The starting design is a 91-residue helical minibinder set against a bacterial YozE SAM-like domain-containing protein.

Target sequence: MFEGEIQSCATRFHELLALDHSQREPWGSRHGLAFATYALQHPGAFPAATLDRSWIALHRIYGCGDDPGRVFERFRREGNRARWDSPPRPTPPEQFPRVTIADLANFEAETYAEMLDQWARATLDWYEKRKT

Starting binder: HLFGADLTPAEQEELYRELLPEFRRIAREAFARYPDVTAAEVEEVVETVSRNGALFVLRNDPLEVEVTGLGNPIAVDAFRLYALRELRARQ

Co-folded model of the target and the binder:
Amino acid sequence: MFEGEIQSCATRFHELLALDHSQREPWGSRHGLAFATYALQHPGAFPAATLDRSWIALHRIYGCGDDPGRVFERFRREGNRARWDSPPRPTPPEQFPRVTIADLANFEAETYAEMLDQWARATLDWYEKRKT
Amino acid sequence: HLFGADLTPAEQEELYRELLPEFRRIAREAFARYPDVTAAEVEEVVETVSRNGALFVLRNDPLEVEVTGLGNPIAVDAFRLYALRELRARQ
């Protein structure tokens, strides 16, 4: 059951990554945010360095109010040399996340940006153990 | 790792040139399973998706430090799915 949901999420992630290759709005420009959110919800599937950078991305954007475009441009420009004023990545909660990639439906162009924002924000809240 | 470090414009162009033949190969292998598509249609789609695959690697990898277009099976599978969808959409 939990493992079956992980497989379903992985299938959905492959579909989203394929859509991101098209370079079309609203998907391609939001690839970094979608990747970071997915990785943080599936920490067993990604290297620690990937998870640490994904955490920083969500914390800067939703915790500090930084512009997403500037955050990802800085990662691209500076790579591992970047110094971020963010706390260490917390241990993921034991409880199942309430919002997953499955909730993004068919990634419809009209709703994708809003639904991704909700998913990413919920993921940060989940890691920070916010009451929801 | 080509991602996670600054690439000069010359280094980006070199990487793009290295990636194109590999993405072309992957697309052609995926399309070989659909023999009722003309060779002209195949080549048009191969060129389009291969450019976009290489651009995806250049543009969208700041958080994917272990990802290359050639070494990550998740990225390769996603490109293959993208390429097949583009072929079908042009049918």

The binder's second and fourth helices cover the target's stretch from Glu15 to Arg24, with binder Phe56, Phe79 and Tyr82 gathered around target His21. On its third helix, Leu63 nestles among target Phe35, Phe72 and Phe75, while binder Glu64 hydrogen-bonds to target His31. All structures and effects here are computed, coming from a model's assessment of the interface rather than from measurement.

## Mutant 1: positions 23, 39 and 67

What comes of changing phenylalanine 23 to tyrosine, alanine 39 to proline and valine 67 to leucine?

Prediction: Computed binding goes up, and this becomes the working design. Positions 23 and 39 stay off the interface, but Leu67 reaches target Phe35 and Phe46, where valine had no lasting contact. Binder Leu55 also meets target Gln23. Leucine's longer hydrophobic reach may help, though its effect is not isolated.

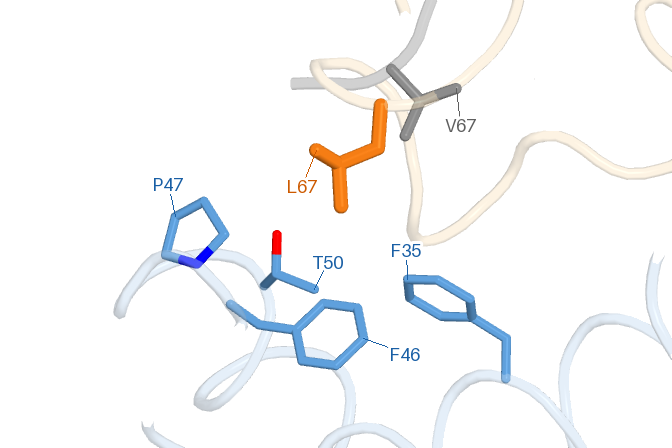
Valine 67 to leucine near target Phe35 and Phe46, with the old side chain gray, the new one orange and target residues blue. Each close-up shows one of several predicted models, with close polar atoms joined by dashes; the text follows the consensus of the predictions, so the two can differ.

## Mutant 2: position 74

How does isoleucine 74 to glutamate fare?

Prediction: The change is computed to be favorable and is kept. Isoleucine grazes target His14 and Leu17; glutamate grazes only the histidine. A charged group may suit this peripheral spot, but the contacts explain little.

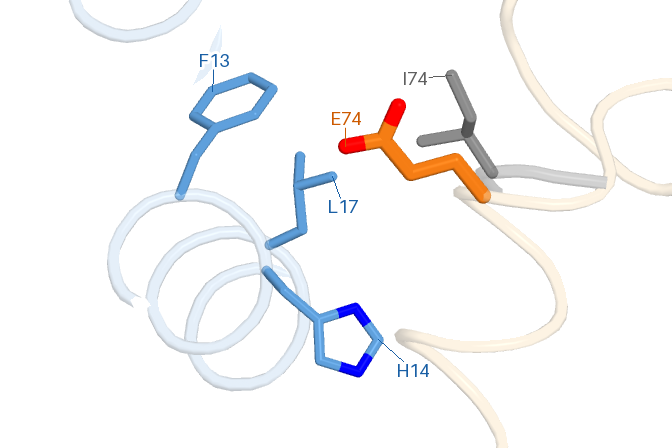
Isoleucine 74 to glutamate beside target His14 and Leu17.

## Mutant 3: position 63

What about leucine 63 to glutamate?

Prediction: Modelled affinity is lower, so leucine stays. Glutamate still lies against target Arg53 and hydrogen-bonds to target Asn80, but gives up the target's Phe35, Phe72 and Phe75. A new salt bridge from binder Asp61 to target Arg53 apparently cannot repay the lost hydrophobic packing.

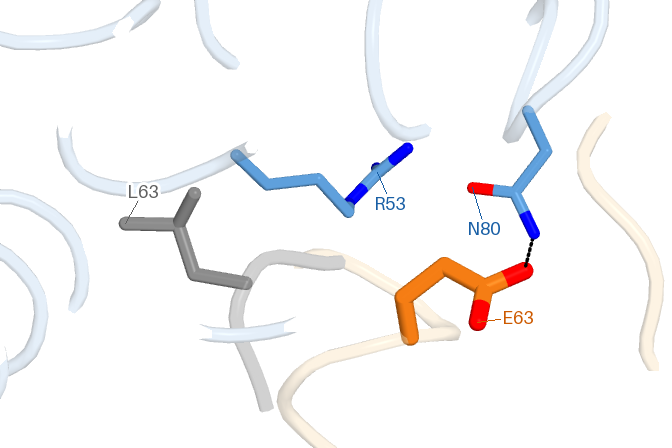
Leucine 63 to glutamate near target Arg53 and Asn80, with the old binder laid onto the new pose.

## Mutant 4: positions 60, 63 and 64

What if asparagine 60 to leucine and glutamate 64 to aspartate accompany leucine 63 to glutamate?

Prediction: The trio is predicted to impair binding severely. In the working design, Asn60 and Glu64 meet target His31, and binder Leu63 contacts the target's phenylalanines. The mutant cannot be placed reliably, so its contacts are unknown.

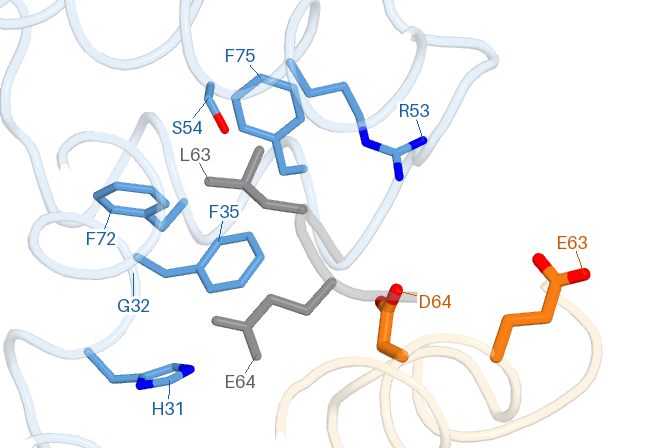
Leucine 63 to glutamate and glutamate 64 to aspartate, overlaid on the earlier pose near target His31, Phe35 and Arg53.

## Mutant 5: positions 55, 77 and 78

What follows from leucine 55 to glutamate, aspartate 77 to asparagine and alanine 78 to glutamine?

Prediction: Computed binding goes down sharply. Position 55 loses target Gln23, and position 77 its faint touch on target His14. Gln78 keeps alanine's contact with target Leu17 and adds that histidine. Elsewhere, binder Asn52 leaves target Gln23 and binder Pro62 leaves target Phe75, suggesting a wider shift in fit.

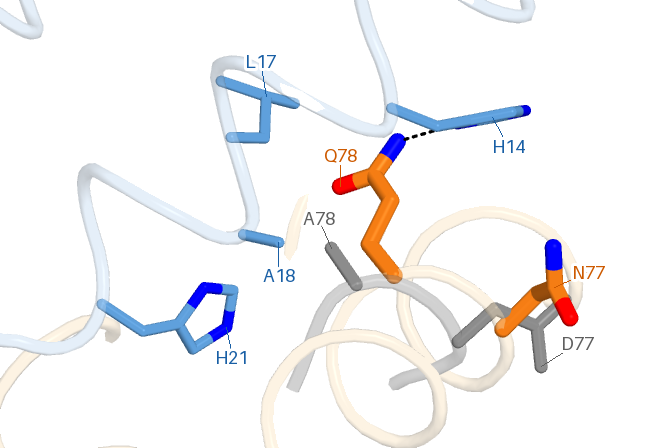
Alanine 78 to glutamine and aspartate 77 to asparagine near target His14 and Leu17.

## Mutant 6: position 78

What does alanine 78 to leucine do alone?

Prediction: Expected affinity is much lower. Alanine's methyl group rests on target Leu17, whereas leucine yields no dependable complex. The helices probably sit too close here for a larger side chain.

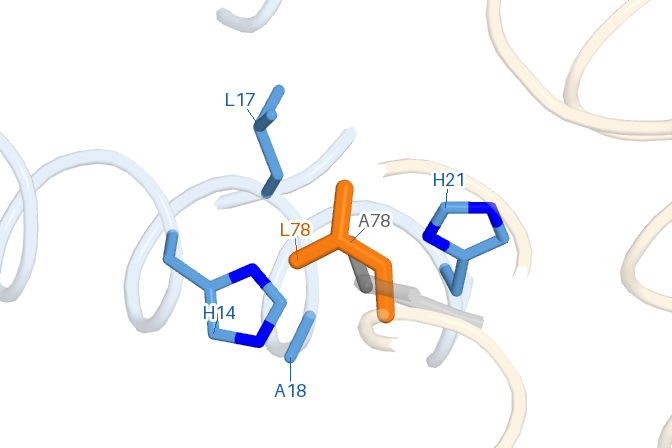
Alanine 78 to leucine, overlaid on the earlier pose near target Leu17 and Ala18.

## Mutant 7: positions 60 and 64

How do asparagine 60 to leucine and glutamate 64 to aspartate fare with Leu63 intact?

Prediction: The pair is computed to be highly unfavorable, with an uncertain binding position. Both original residues touch target His31. Shorter aspartate may miss glutamate's hydrogen bond, or leucine may suit that polar neighbor poorly.

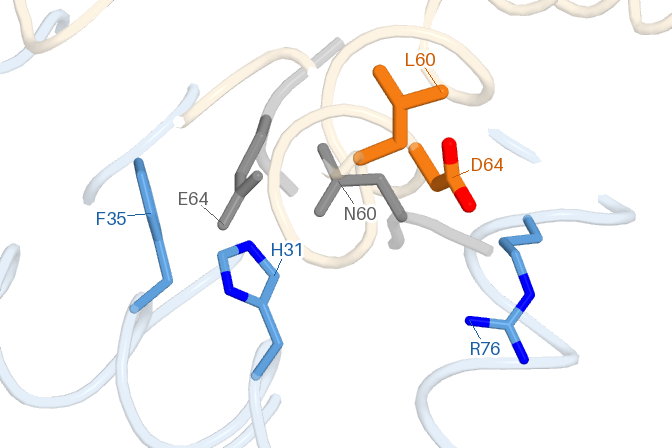
Asparagine 60 to leucine and glutamate 64 to aspartate near target His31, Phe35 and Arg76.

## Mutant 8: positions 62, 63 and 64

What happens with proline 62 to alanine, leucine 63 to tyrosine and glutamate 64 to glutamine?

Prediction: Modelled affinity is far lower, and no trustworthy arrangement emerges. The changes remove a rigid ring from target Phe75 and Arg76, enlarge the residue among the target's phenylalanines and neutralize the partner of target His31. Any could matter.

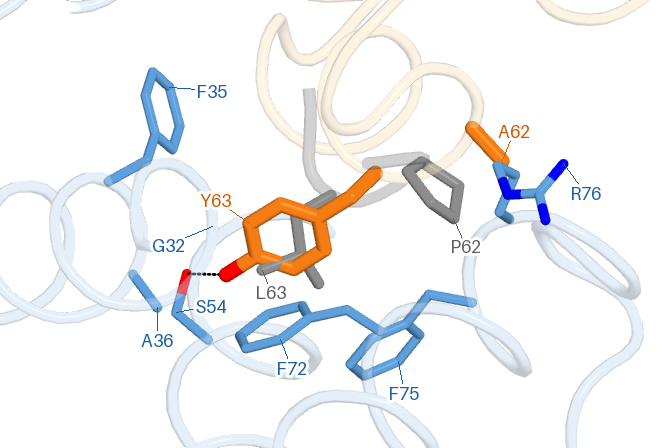
Leucine 63 to tyrosine and proline 62 to alanine near target Phe35, Phe72 and Phe75.

## Mutant 9: positions 53 and 63

What if glycine 53 to serine joins leucine 63 to glutamate?

Prediction: Computed binding drops steeply. Serine hydrogen-bonds to target His21, which glycine only brushes, and binder Glu63 forms a salt bridge with target Arg53. Yet position 63 again abandons the target's phenylalanines, a loss that plausibly outweighs these polar gains.

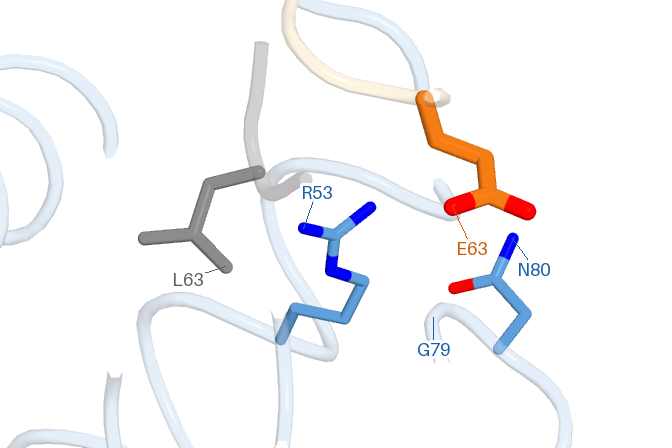
Leucine 63 to glutamate near target Arg53, Gly79 and Asn80, with the old binder laid onto the new pose.

## Mutant 10: position 78

How about alanine 78 to phenylalanine?

Prediction: This is expected to impair binding greatly. With a ring replacing the methyl against target Leu17, the binder finds no convincing placement. As with leucine, lack of room is the likely cause.

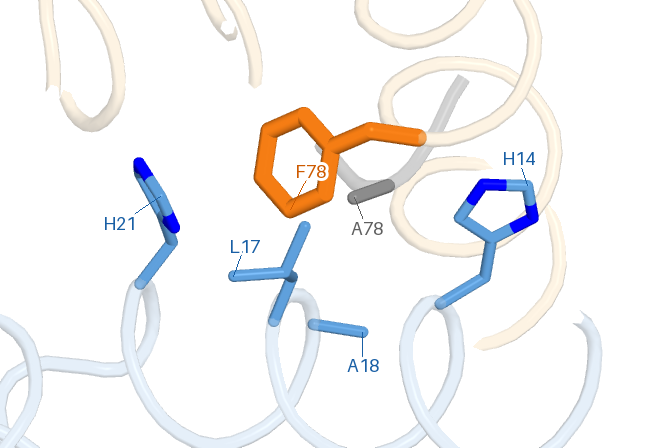
Alanine 78 to phenylalanine near target Leu17 and His21.

## Mutant 11: positions 75 and 85

What results from alanine 75 to glycine and arginine 85 to leucine?

Prediction: Modelled affinity is higher, and both changes enter the working design. Alanine skims target His21, and arginine target Glu15 and Ala18; neither replacement holds a steady contact. Binder Asp61 gains a salt bridge to target Arg53 and takes over from binder Pro62 against target Phe75, while binder Leu63 and Leu67 leave target Phe35. The benefit may be indirect, and neither change can claim it alone.

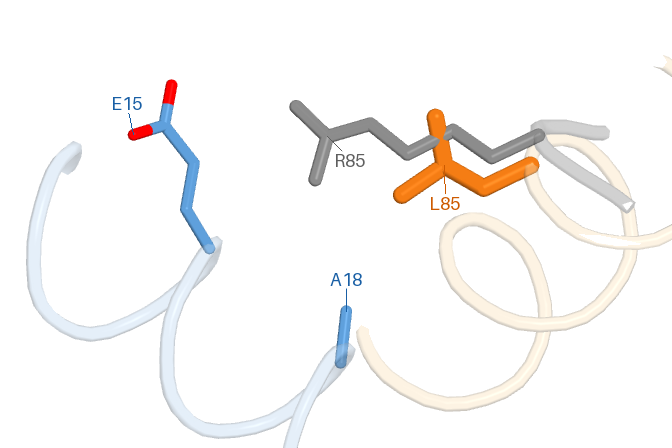
Arginine 85 to leucine near target Glu15 and Ala18.

## Mutant 12: positions 53, 60 and 82

Where do glycine 53 to glutamine, asparagine 60 to glutamate and tyrosine 82 to serine lead?

Prediction: Together they are computed to be strongly unfavorable, leaving the complex unresolved. Serine probably cannot cover target Ala18, His21 and Ser22 as tyrosine does, though new bulk near target His21 or charge near target His31 could also hurt.

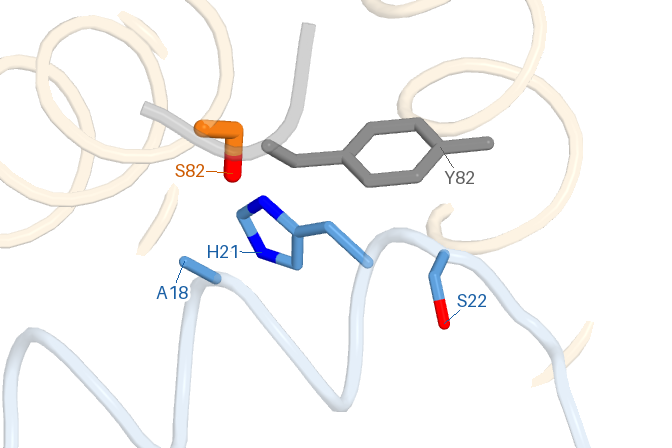
Tyrosine 82 to serine beside target Ala18, His21 and Ser22.

## Mutant 13: position 61

What is the effect of aspartate 61 to glutamate?

Prediction: Computed binding goes down, so aspartate remains. Glutamate preserves the salt bridge to target Arg53 and the contact with target Phe75, but no longer nestles against the arginine. The shorter acid seems to fit more snugly.

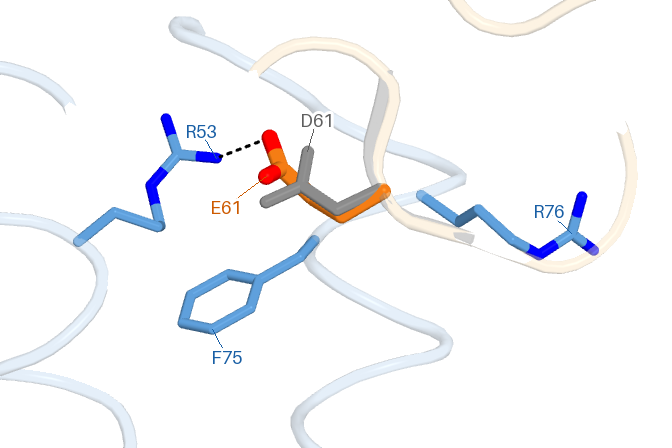
Aspartate 61 to glutamate near target Arg53 and Phe75.

## Mutant 14: positions 52, 77 and 82

What about asparagine 52 to leucine, aspartate 77 to glutamine and tyrosine 82 to asparagine?

Prediction: Expected affinity is far lower, with no reliable structure to inspect. Leucine's side chain cannot reproduce asparagine's hydrogen bond to the backbone of target Ser22, and the ring against target His21 is gone. Both seem likelier causes than position 77, which only grazes target His14 beforehand.

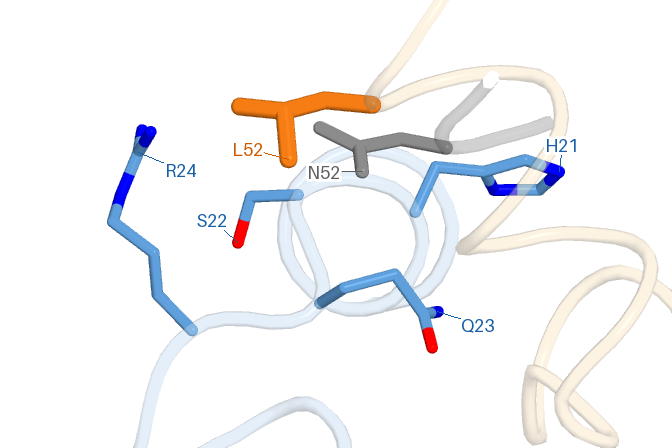
Asparagine 52 to leucine, overlaid on the earlier pose near target Ser22 and Gln23.

## Mutant 15: positions 55, 64 and 82

How do leucine 55 to tyrosine, glutamate 64 to tyrosine and tyrosine 82 to threonine combine?

Prediction: They are predicted to impair binding badly, and the docking is uncertain. The original residues meet target Gln23, His31 and His21 respectively, so the damage could arise at several patches.

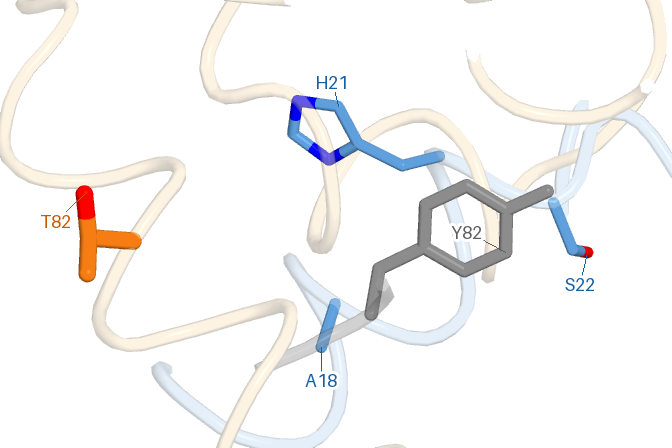
Tyrosine 82 to threonine, overlaid on the earlier pose near target Ala18, His21 and Ser22.

## Mutant 16: position 55

What does leucine 55 to tryptophan bring?

Prediction: Computed binding falls a long way. Leucine leans on target Gln23, while tryptophan gives no credible placement. Its broad ring system may be too large for the site.

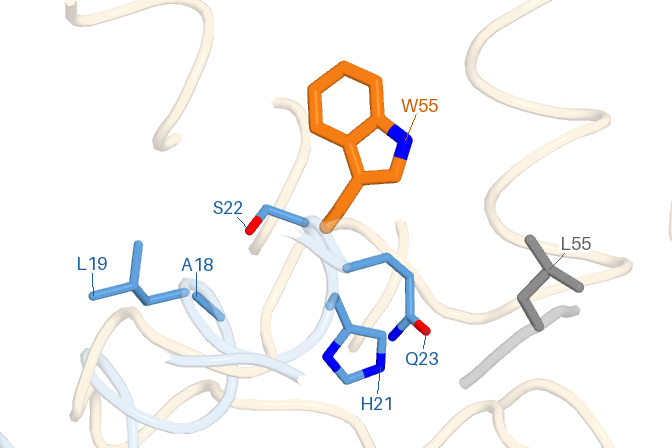
Leucine 55 to tryptophan, overlaid on the earlier pose near target Ser22 and Gln23.

## Mutant 17: positions 67 and 75

What happens on changing leucine 67 to isoleucine and glycine 75 back to alanine?

Prediction: Modelled affinity is much lower. Position 67 keeps target Thr50 but trades target Phe46 for Phe35, and binder Ala75 makes no lasting contact. Binder Leu55, Asn60 and Asp61 lose packing against target Gln23, His31 and Arg53 respectively. Either change might nudge the helices out of position.

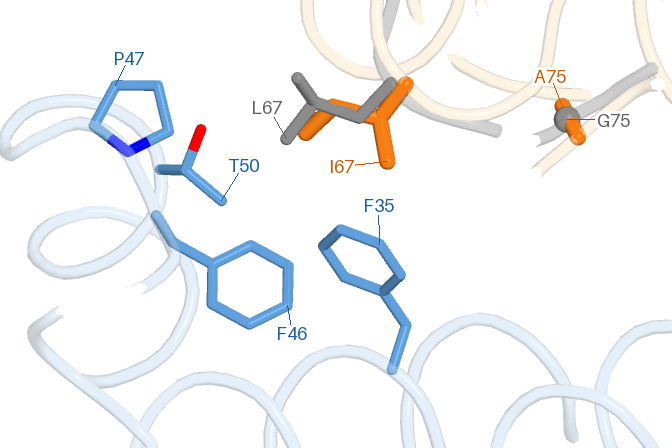
Leucine 67 to isoleucine and glycine 75 to alanine, with target Phe35, Phe46 and Thr50.

## What this target wants

The best design overall is mutant 11, which also carries the changes of mutants 1 and 2. Its predicted affinity is far higher than the starting design's, and its interface is modelled with confidence.

Final binder: HLFGADLTPAEQEELYRELLPEYRRIAREAFARYPDVTPAEVEEVVETVSRNGALFVLRNDPLEVELTGLGNPEGVDAFRLYALLELRARQ

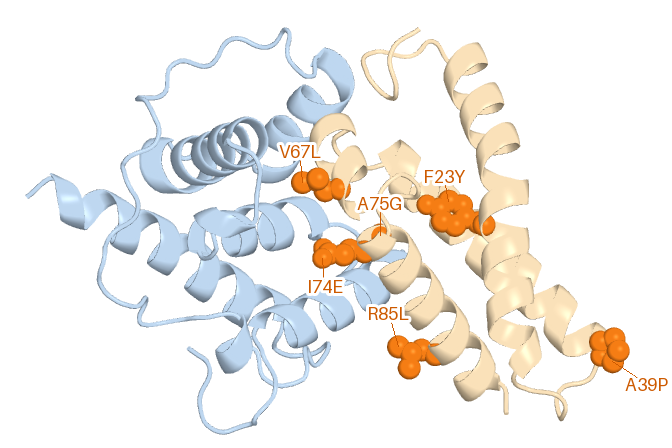
The final complex, with the target pale blue, the binder pale orange and side chains that differ from the start as orange spheres.

Along the target's Leu17 to Gln23, the predictions favor a small alanine at binder position 78, a medium-sized leucine at 55 and a hydrogen-bonding asparagine at 52. Binder Phe56, Phe79 and Tyr82 supply aromatic packing around target His21, though the phenylalanines are untested and Asn52 and Tyr82 change only in combinations.

Around the binder's third helix, they favor polar Asn60 and Glu64 against target His31, a short acid at 61 for target Arg53, and leucines at 63 and 67. The first leucine ends up against target Ala49 and Arg53, the second against target Phe46 and Thr50.

The predictions argue against extra bulk at binder positions 78 and 55, glutamate at 61 or 63, and combinations that shrink Tyr82 or replace the partners of target His31. New hydrogen bonds and salt bridges appear to be a poor trade here when they cost hydrophobic packing.